# Side-chain swaps in a minibinder against a CAT RNA binding domain protein

A phenylalanine on a helix of the target, a CAT RNA binding domain protein, stood out in the modelled site, ringed by side chains from both helices of a 67-residue minibinder. Beside it ran a hydrophobic strip edged with polar and charged residues. All structures here were predicted, and each binding outcome was computed from the modelled interface rather than measured.

Target sequence: MLLIKRVFNNNSALVELGNNREAVVVGNGIAFKKTEGKEIDTSKVENIFYLENSATKRTIFSLLKNTPIDIAVTTMHVVNHAYKKYHYELFDYFYLSLSEHILGVYHRILDNTYQTSQIPDIKDEYPLENKIAQESVKIIERDLKIKLPVSERKNIMLHLINARIPEKNRSIEKKI

Starting binder: NFNPDGSRLFPLPDGRELRLPPGPDTLVDDLIRFYEELRATGLDREETNREFRRNLPPLEALYDRVF

Folding the sequences together gives this model.
């Protein structure tokens, strides 16, 4: 959903994409007679220019200030890996949800109080997320020098599934 | 403490300096790299986390210039 934050002219506007991401959309008549808070007719969009998301910077530094650094860094490593290898795009809250999860698991492993997850294994329905989760487990184990229980793959899968940005929002390549 | 190209040097405990460029697209890569370089100097977990945290204000200031 593309909600107008500011109209520049009849053919261009600043829009919000959800999760506080912003973009400039361009297209003939795309903002004609529209005002802040109205939806863009997506069929008229000729170009989308995604802006740098300052909320992402705030989220990252908020995480670093409030979480053990190595937990925050391994979370960033997982996000980077998912994007660079698979183009798997995640909402910014994933940094917070995965970090909180890893921190809790880390403590339970150290305290020998970890309990195996009872959630269903849905890897057959989500083979990409299963592959990303398997690799994420190895990243976390390497970064934190711990061994994760086998059930953590399933838990990490659910975090990925819940936070995935829909692929239909893929950027249109700009020509400027 | 910025270079002419807008980058900044961060001293490492082993005497080396790490140069971080200012870029909105490089934030996460640069932070991971900084952490890994601190770890490579031989610091333990608590020392690495503490040294990283000490550098948070200049790191944040570096990226405030590009967002």
């Amino acid at each position: 959903m593309l909600l107008i934050k500011r109209v520049f002219n009849n053919n261009s506007a600043l829009v919000e994409l959800g999760n506080n991401r912003e973009a400039v959309v361009v297209g003939n008549g795309i903002a004609f007679k529209k005002t802040e808070g109205k939806e863009i007719d997506t069929s008229k969009v000729e170009n989308i220019f995604y802006l740098e998301n300052s909320a992402t910077k705030r989220t990252i530094f908020s995480l670093l200030k409030n979480t053990p650094i190595d937990i925050a860094v391994t979370t960033m490593h997982v996000v980077n890996h998912a994007y660079k290898k698979y183009h798997y795009e995640l909402f910014d809250y994933f940094y917070l949800s995965l970090s909180e999860h890893i921190l809790g698991v880390y403590h339970r492993i150290l305290d020998n109080t970890y309990q195996t997850s009872q959630i269903p294994d849905i890897k057959d329905e989500y083979p990409l997320e299963n592959k990303i989760a398997q690799e994420s487990v190895k990243i976390i184990e390497r970064d934190l020098k711990i061994k994760l229980p086998v059930s953590e793959r399933k838990n990490i899968m659910l975090h990925l599934i819940n936070a995935r940005i829909p692929e239909k929002n893929r950027s249109i390549e700009k020509k400027i | 403490n910025f270079n002419p190209d807008g980058s900044r040097l961060f001293p490492l405990p082993d005497g080396r300096e790490l140069r971080l460029p200012p870029g909105p697209d490089t934030l996460v890569d640069d932070l991971i790299r900084f952490y890994e370089e601190l770890r490579a100097t031989g610091l333990d977990r608590e020392e690495t986390n503490r040294e990283f945290r000490r550098n948070l204000p200049p790191l944040e200031a570096l990226y405030d210039r590009v967002f």

The phenylalanine was target F61, and the strip included I60, L64, I69, V73 and M76. Each round applied swaps to the running best binder, initially the starting design, and only a predicted gain carried them forward.

## Round 1: D25Q and L27M

Binder D25, in a loop, had no steady target contact, while L27 in helix 1 lay against target K57, I60 and F61. The pair gave a predicted loss. Q25 reached target N80 and Y83, but M27 kept only K57 and I60. Losing the contact with F61 may have outweighed the additions.

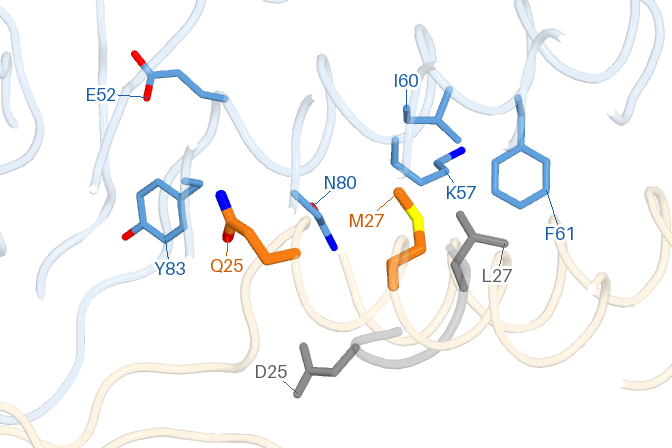
L27M and D25Q near target K57, I60, F61, N80 and Y83, with old side chains gray, new ones orange and target residues blue. Throughout, dashed lines are the polar contacts of just the one model drawn; a bond that most other predictions lack is treated as absent in the text.

## Round 2: R39N and N49T

R39 in helix 1 grazed target D143. N49 in helix 2 touched target I69 and hydrogen-bonded to both the backbone and side chain of D70. A large predicted loss followed. The binder shifted, N39 had no steady partner, and T49 retained only I69. Threonine's shorter reach probably could not reproduce the amide's bonds, although neither swap was tested alone.

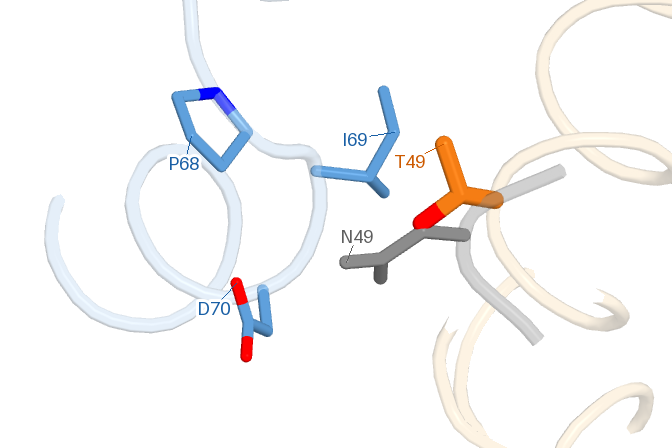
N49T beside target P68, I69 and D70.

## Round 3: N49V and L56Q

N49, the partner of target D70, was swapped along with L56, which rested on target F61, L64 and K65 from helix 2. The result was a predicted loss. V49 touched only target P68, Q56 skimmed L64, and binder D29 lost its bonds to target N80 and K84. Both swaps plausibly contributed, since valine's side chain cannot hydrogen-bond and glutamine suits a hydrophobic patch poorly.

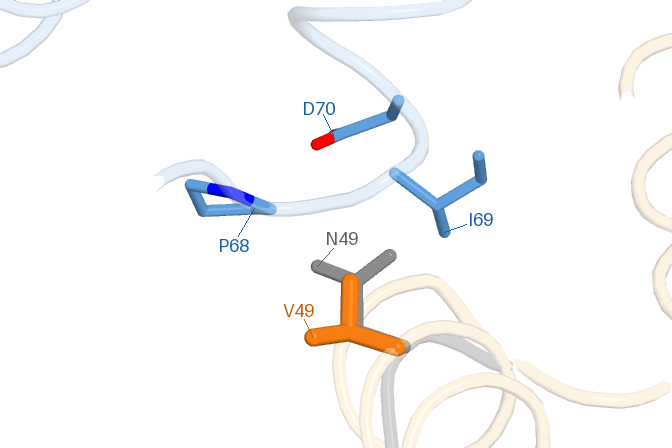
N49V near target P68, I69 and D70, with the old binder laid onto the new pose.

## Round 4: L31R and D64N

Binder L31 in helix 1 contacted target L64 and M76, and binder D64 in helix 2 formed a salt bridge with target K57. These swaps brought a large predicted loss, and the binder could not be placed reliably. Forcing a charge into the hydrophobic strip was a likely cause, perhaps compounded by neutralizing the partner of K57.

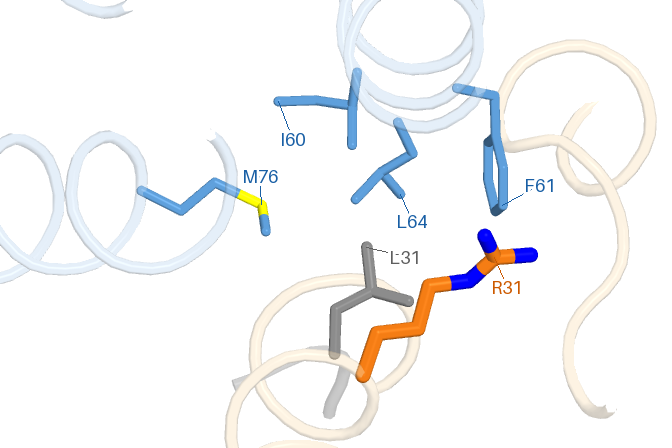
L31R laid onto the earlier pose, among target I60, F61, L64 and M76.

## Round 5: G23S and R39M

The binder's loop residue G23 had no steady target contact, and R39 only brushed target D143. This variant produced a predicted gain and became the running best. Neither new residue held a target contact, but binder R45 left target Y106 to lie against L144 and hydrogen-bond to its backbone. The benefit may have been indirect, for example through a less flexible loop, and could not be assigned to either swap.

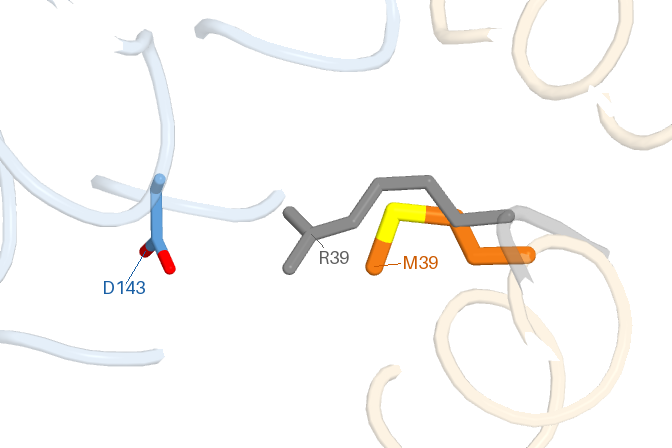
R39M near target D143.

## Round 6: I32T and L56G

I32 in helix 1 sat against target M76, H77 and N80, while binder L56 covered target F61 and L64. The predicted loss was large, and no dependable binding arrangement emerged. Both helices gave up hydrophobic surface, which probably weakened packing, and glycine may also have destabilized helix 2.

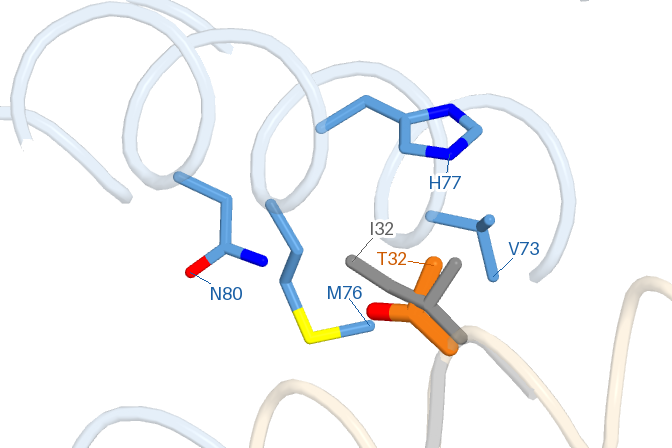
I32T laid onto the earlier pose, beside target V73, M76, H77 and N80.

## Round 7: M39R and L59F

Binder M39 had no steady partner, and L59 in helix 2 touched target F61. Together the swaps led to a predicted loss. F59 still met F61, but R39 approached the like charge of target K145, and binder R45 lost target L144. Either repulsion or the bulkier ring could have been responsible.

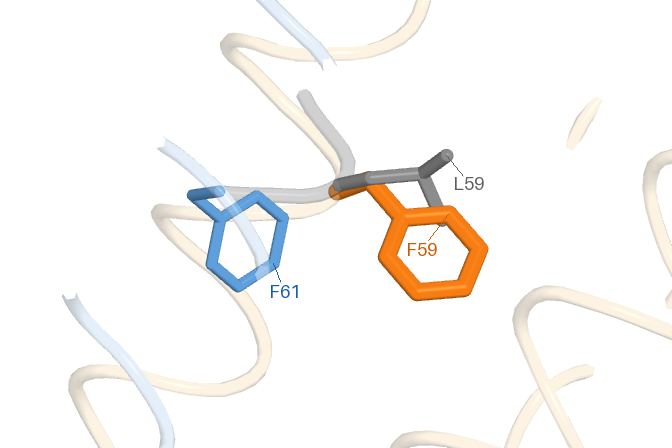
L59F beside target F61.

## Round 8: Y35E and L59F

Y35 in helix 1 spanned target I69, D70 and V73, and binder L59 lay on target F61. A large predicted loss resulted. E35 kept only V73, while F59 stayed on F61. The loss exceeded that of round 7, which shared L59F, suggesting a cost to replacing the aromatic ring with an acid near target D70.

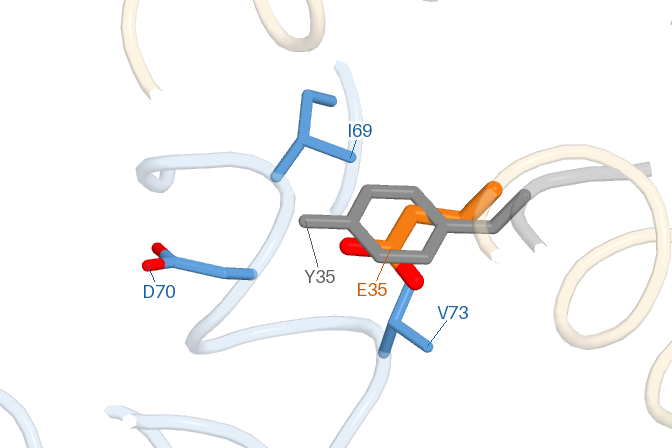
Y35E beside target I69, D70 and V73.

## Round 9: M39R and D44S

Neither M39 nor the binder's loop residue D44 touched the target steadily. The prediction was essentially unchanged, so the running best was retained. R39 and S44 likewise found no steady partners. Unless D44S masked a cost, arginine was tolerated at position 39, which pointed tentatively to G23S in round 5 and L59F in round 7 as the influential swaps.

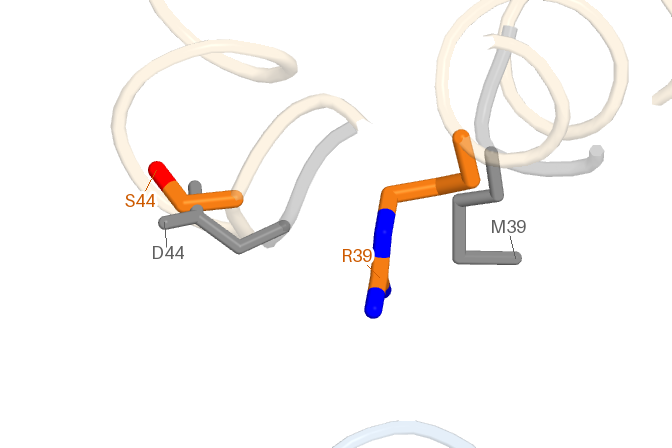
M39R and D44S, with no target residue close enough to draw.

## Round 10: Y35V and E60K

Binder Y35 covered target I69, D70 and V73, while E60 in helix 2 touched target F61 and formed a salt bridge with K65. The variant suffered a large predicted loss. V35 held I69 and V73 but not D70, and K60 kept F61 without the bridge. Reduced coverage and the reversed charge may both have mattered.

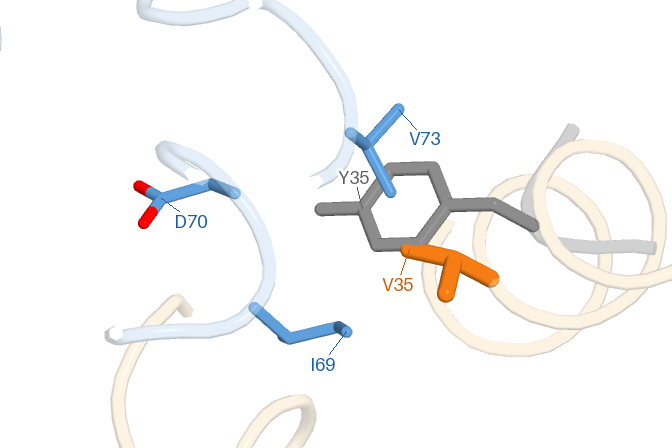
Y35V beside target I69, D70 and V73.

## Round 11: P24R and L27Q

P24, in a binder loop, made glancing contact with target N53, and binder L27 nestled against target K57, I60 and F61. The outcome was a large predicted loss, with the binder's position left uncertain. A polar amide was probably a poor substitute for leucine here, and removing proline may have loosened the loop.

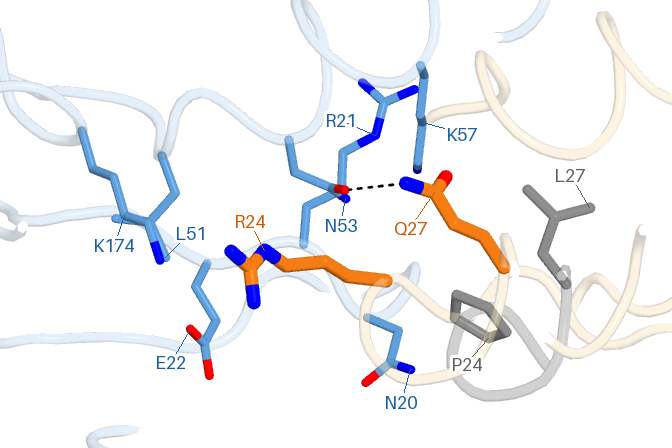
L27Q and P24R with target residues including L51, N53 and K57.

## Round 12: Y35W and E60I

Binder Y35 lay across target I69, D70 and V73, and binder E60 met target F61 and K65. Swapping both gave a predicted loss. W35 lost I69, and I60 on the binder touched F61 but could form no salt bridge. The loss was milder than in round 10, perhaps because an aromatic ring remained or because the charge was removed rather than reversed.

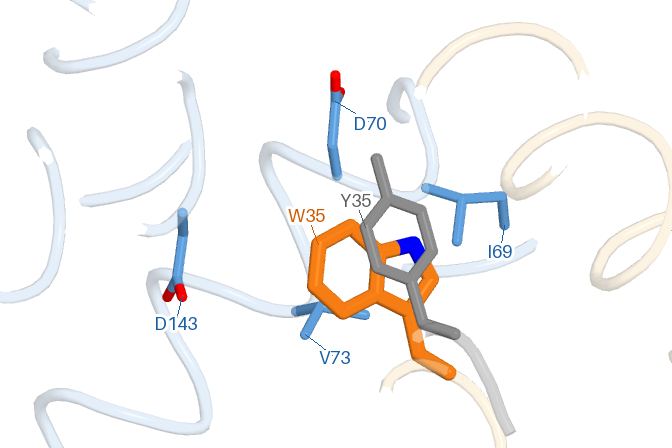
Y35W among target I69, D70, V73 and D143.

## Round 13: Y63V and F67S

Y63 in helix 2 leaned on target F61, and the binder's terminal F67 contacted target N53, S54 and K57. This round ended in a large predicted loss. The binder moved, with V63 touching target L51, K57 and F61, S67 lacking a steady partner, and binder L59 leaving F61. The two rings may have helped hold this end in register.

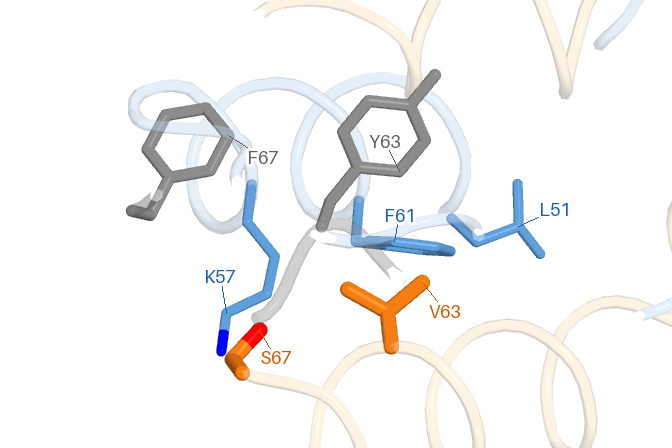
Y63V and F67S near target L51, K57 and F61, with the old binder laid onto the new pose.

## Round 14: R45V and F67Y

R45 in helix 2 formed a salt bridge with target D70 and a hydrogen bond to the L144 backbone. Binder F67 rested on target N53, S54 and K57. The swaps caused a large predicted loss, and the complex was not modelled with confidence. Valine could replace neither bond, making R45V the likelier cause, though a cost from the added hydroxyl was not excluded.

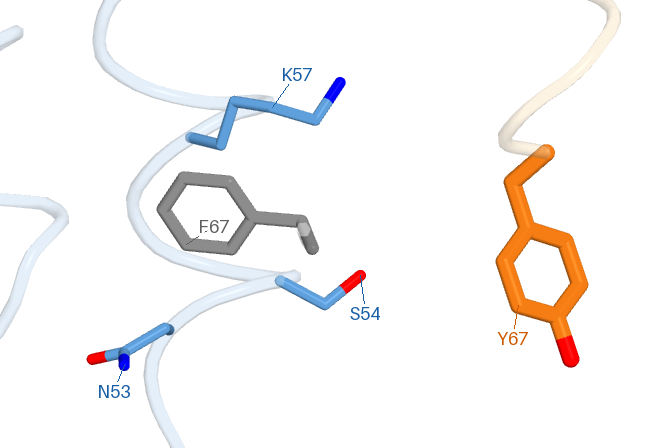
F67Y laid onto the earlier pose, beside target N53, S54 and K57.

## Round 15: R53G and D64E

In helix 2, R53 touched target I69 and D64 paired with target K57. A predicted loss ensued. G53 had no steady contact, and E64 scarcely reached K57 despite keeping its charge. The salt bridge may have depended on side-chain length, while glycine removed packing and possibly weakened the helix.

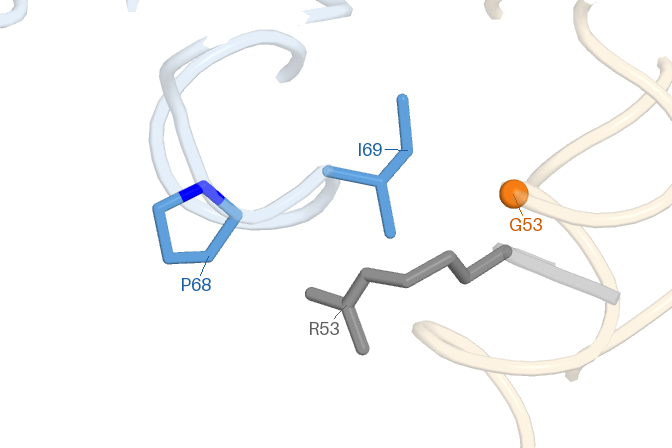
R53G beside target P68 and I69.

## Round 16: T41S and P58A

Neither T41 in helix 1 nor P58 in helix 2 had a steady target contact. The pair yielded a predicted gain and was carried forward. S41 and A58 made no steady contacts either, so their contacts did not explain the result. Replacing proline with alanine may have regularized helix 2, but that swap was not isolated.

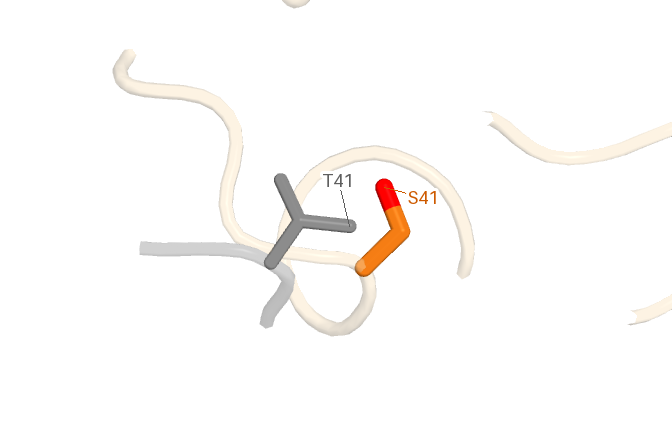
T41S, with no target residue close enough to draw.

## The design with G23S, R39M, T41S and P58A

The overall best combined the swaps of rounds 5 and 16. It showed a large predicted gain over the start, with a confidently modelled interface.

Final binder: NFNPDGSRLFPLPDGRELRLPPSPDTLVDDLIRFYEELMASGLDREETNREFRRNLPALEALYDRVF

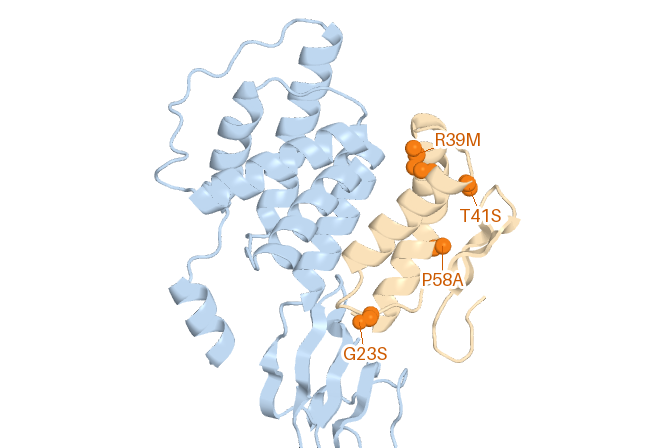
The final complex, with the target pale blue, the binder pale orange and side chains that differ from the start as orange spheres.

## What the predictions favored

The predictions favored hydrophobic binder residues along the target's strip: L27, L56, L59 and Y63 around target F61, and V28, L31 and I32 over target M76. Aromatic rings were retained at binder Y35, against target I69, D70 and V73, and at binder F67, against target K57. Binder F52 covered target L64 and I69 but, like V28, was never varied.

At the edges, the favored design matched polar partners closely. Binder R45 and N49 engaged target D70, while the binder's acids D29, E60 and D64 paired with target K84, K65 and K57, respectively.

Because swaps came in pairs, individual preferences remained inferences. The predictions argued against polar or charged residues on the hydrophobic strip, glycine at helical contacts, shrinking the aromatic rings, and disturbing the partners of target D70 or the lysines. Both predicted gains preserved the main interface side chains and changed positions with little or no target contact.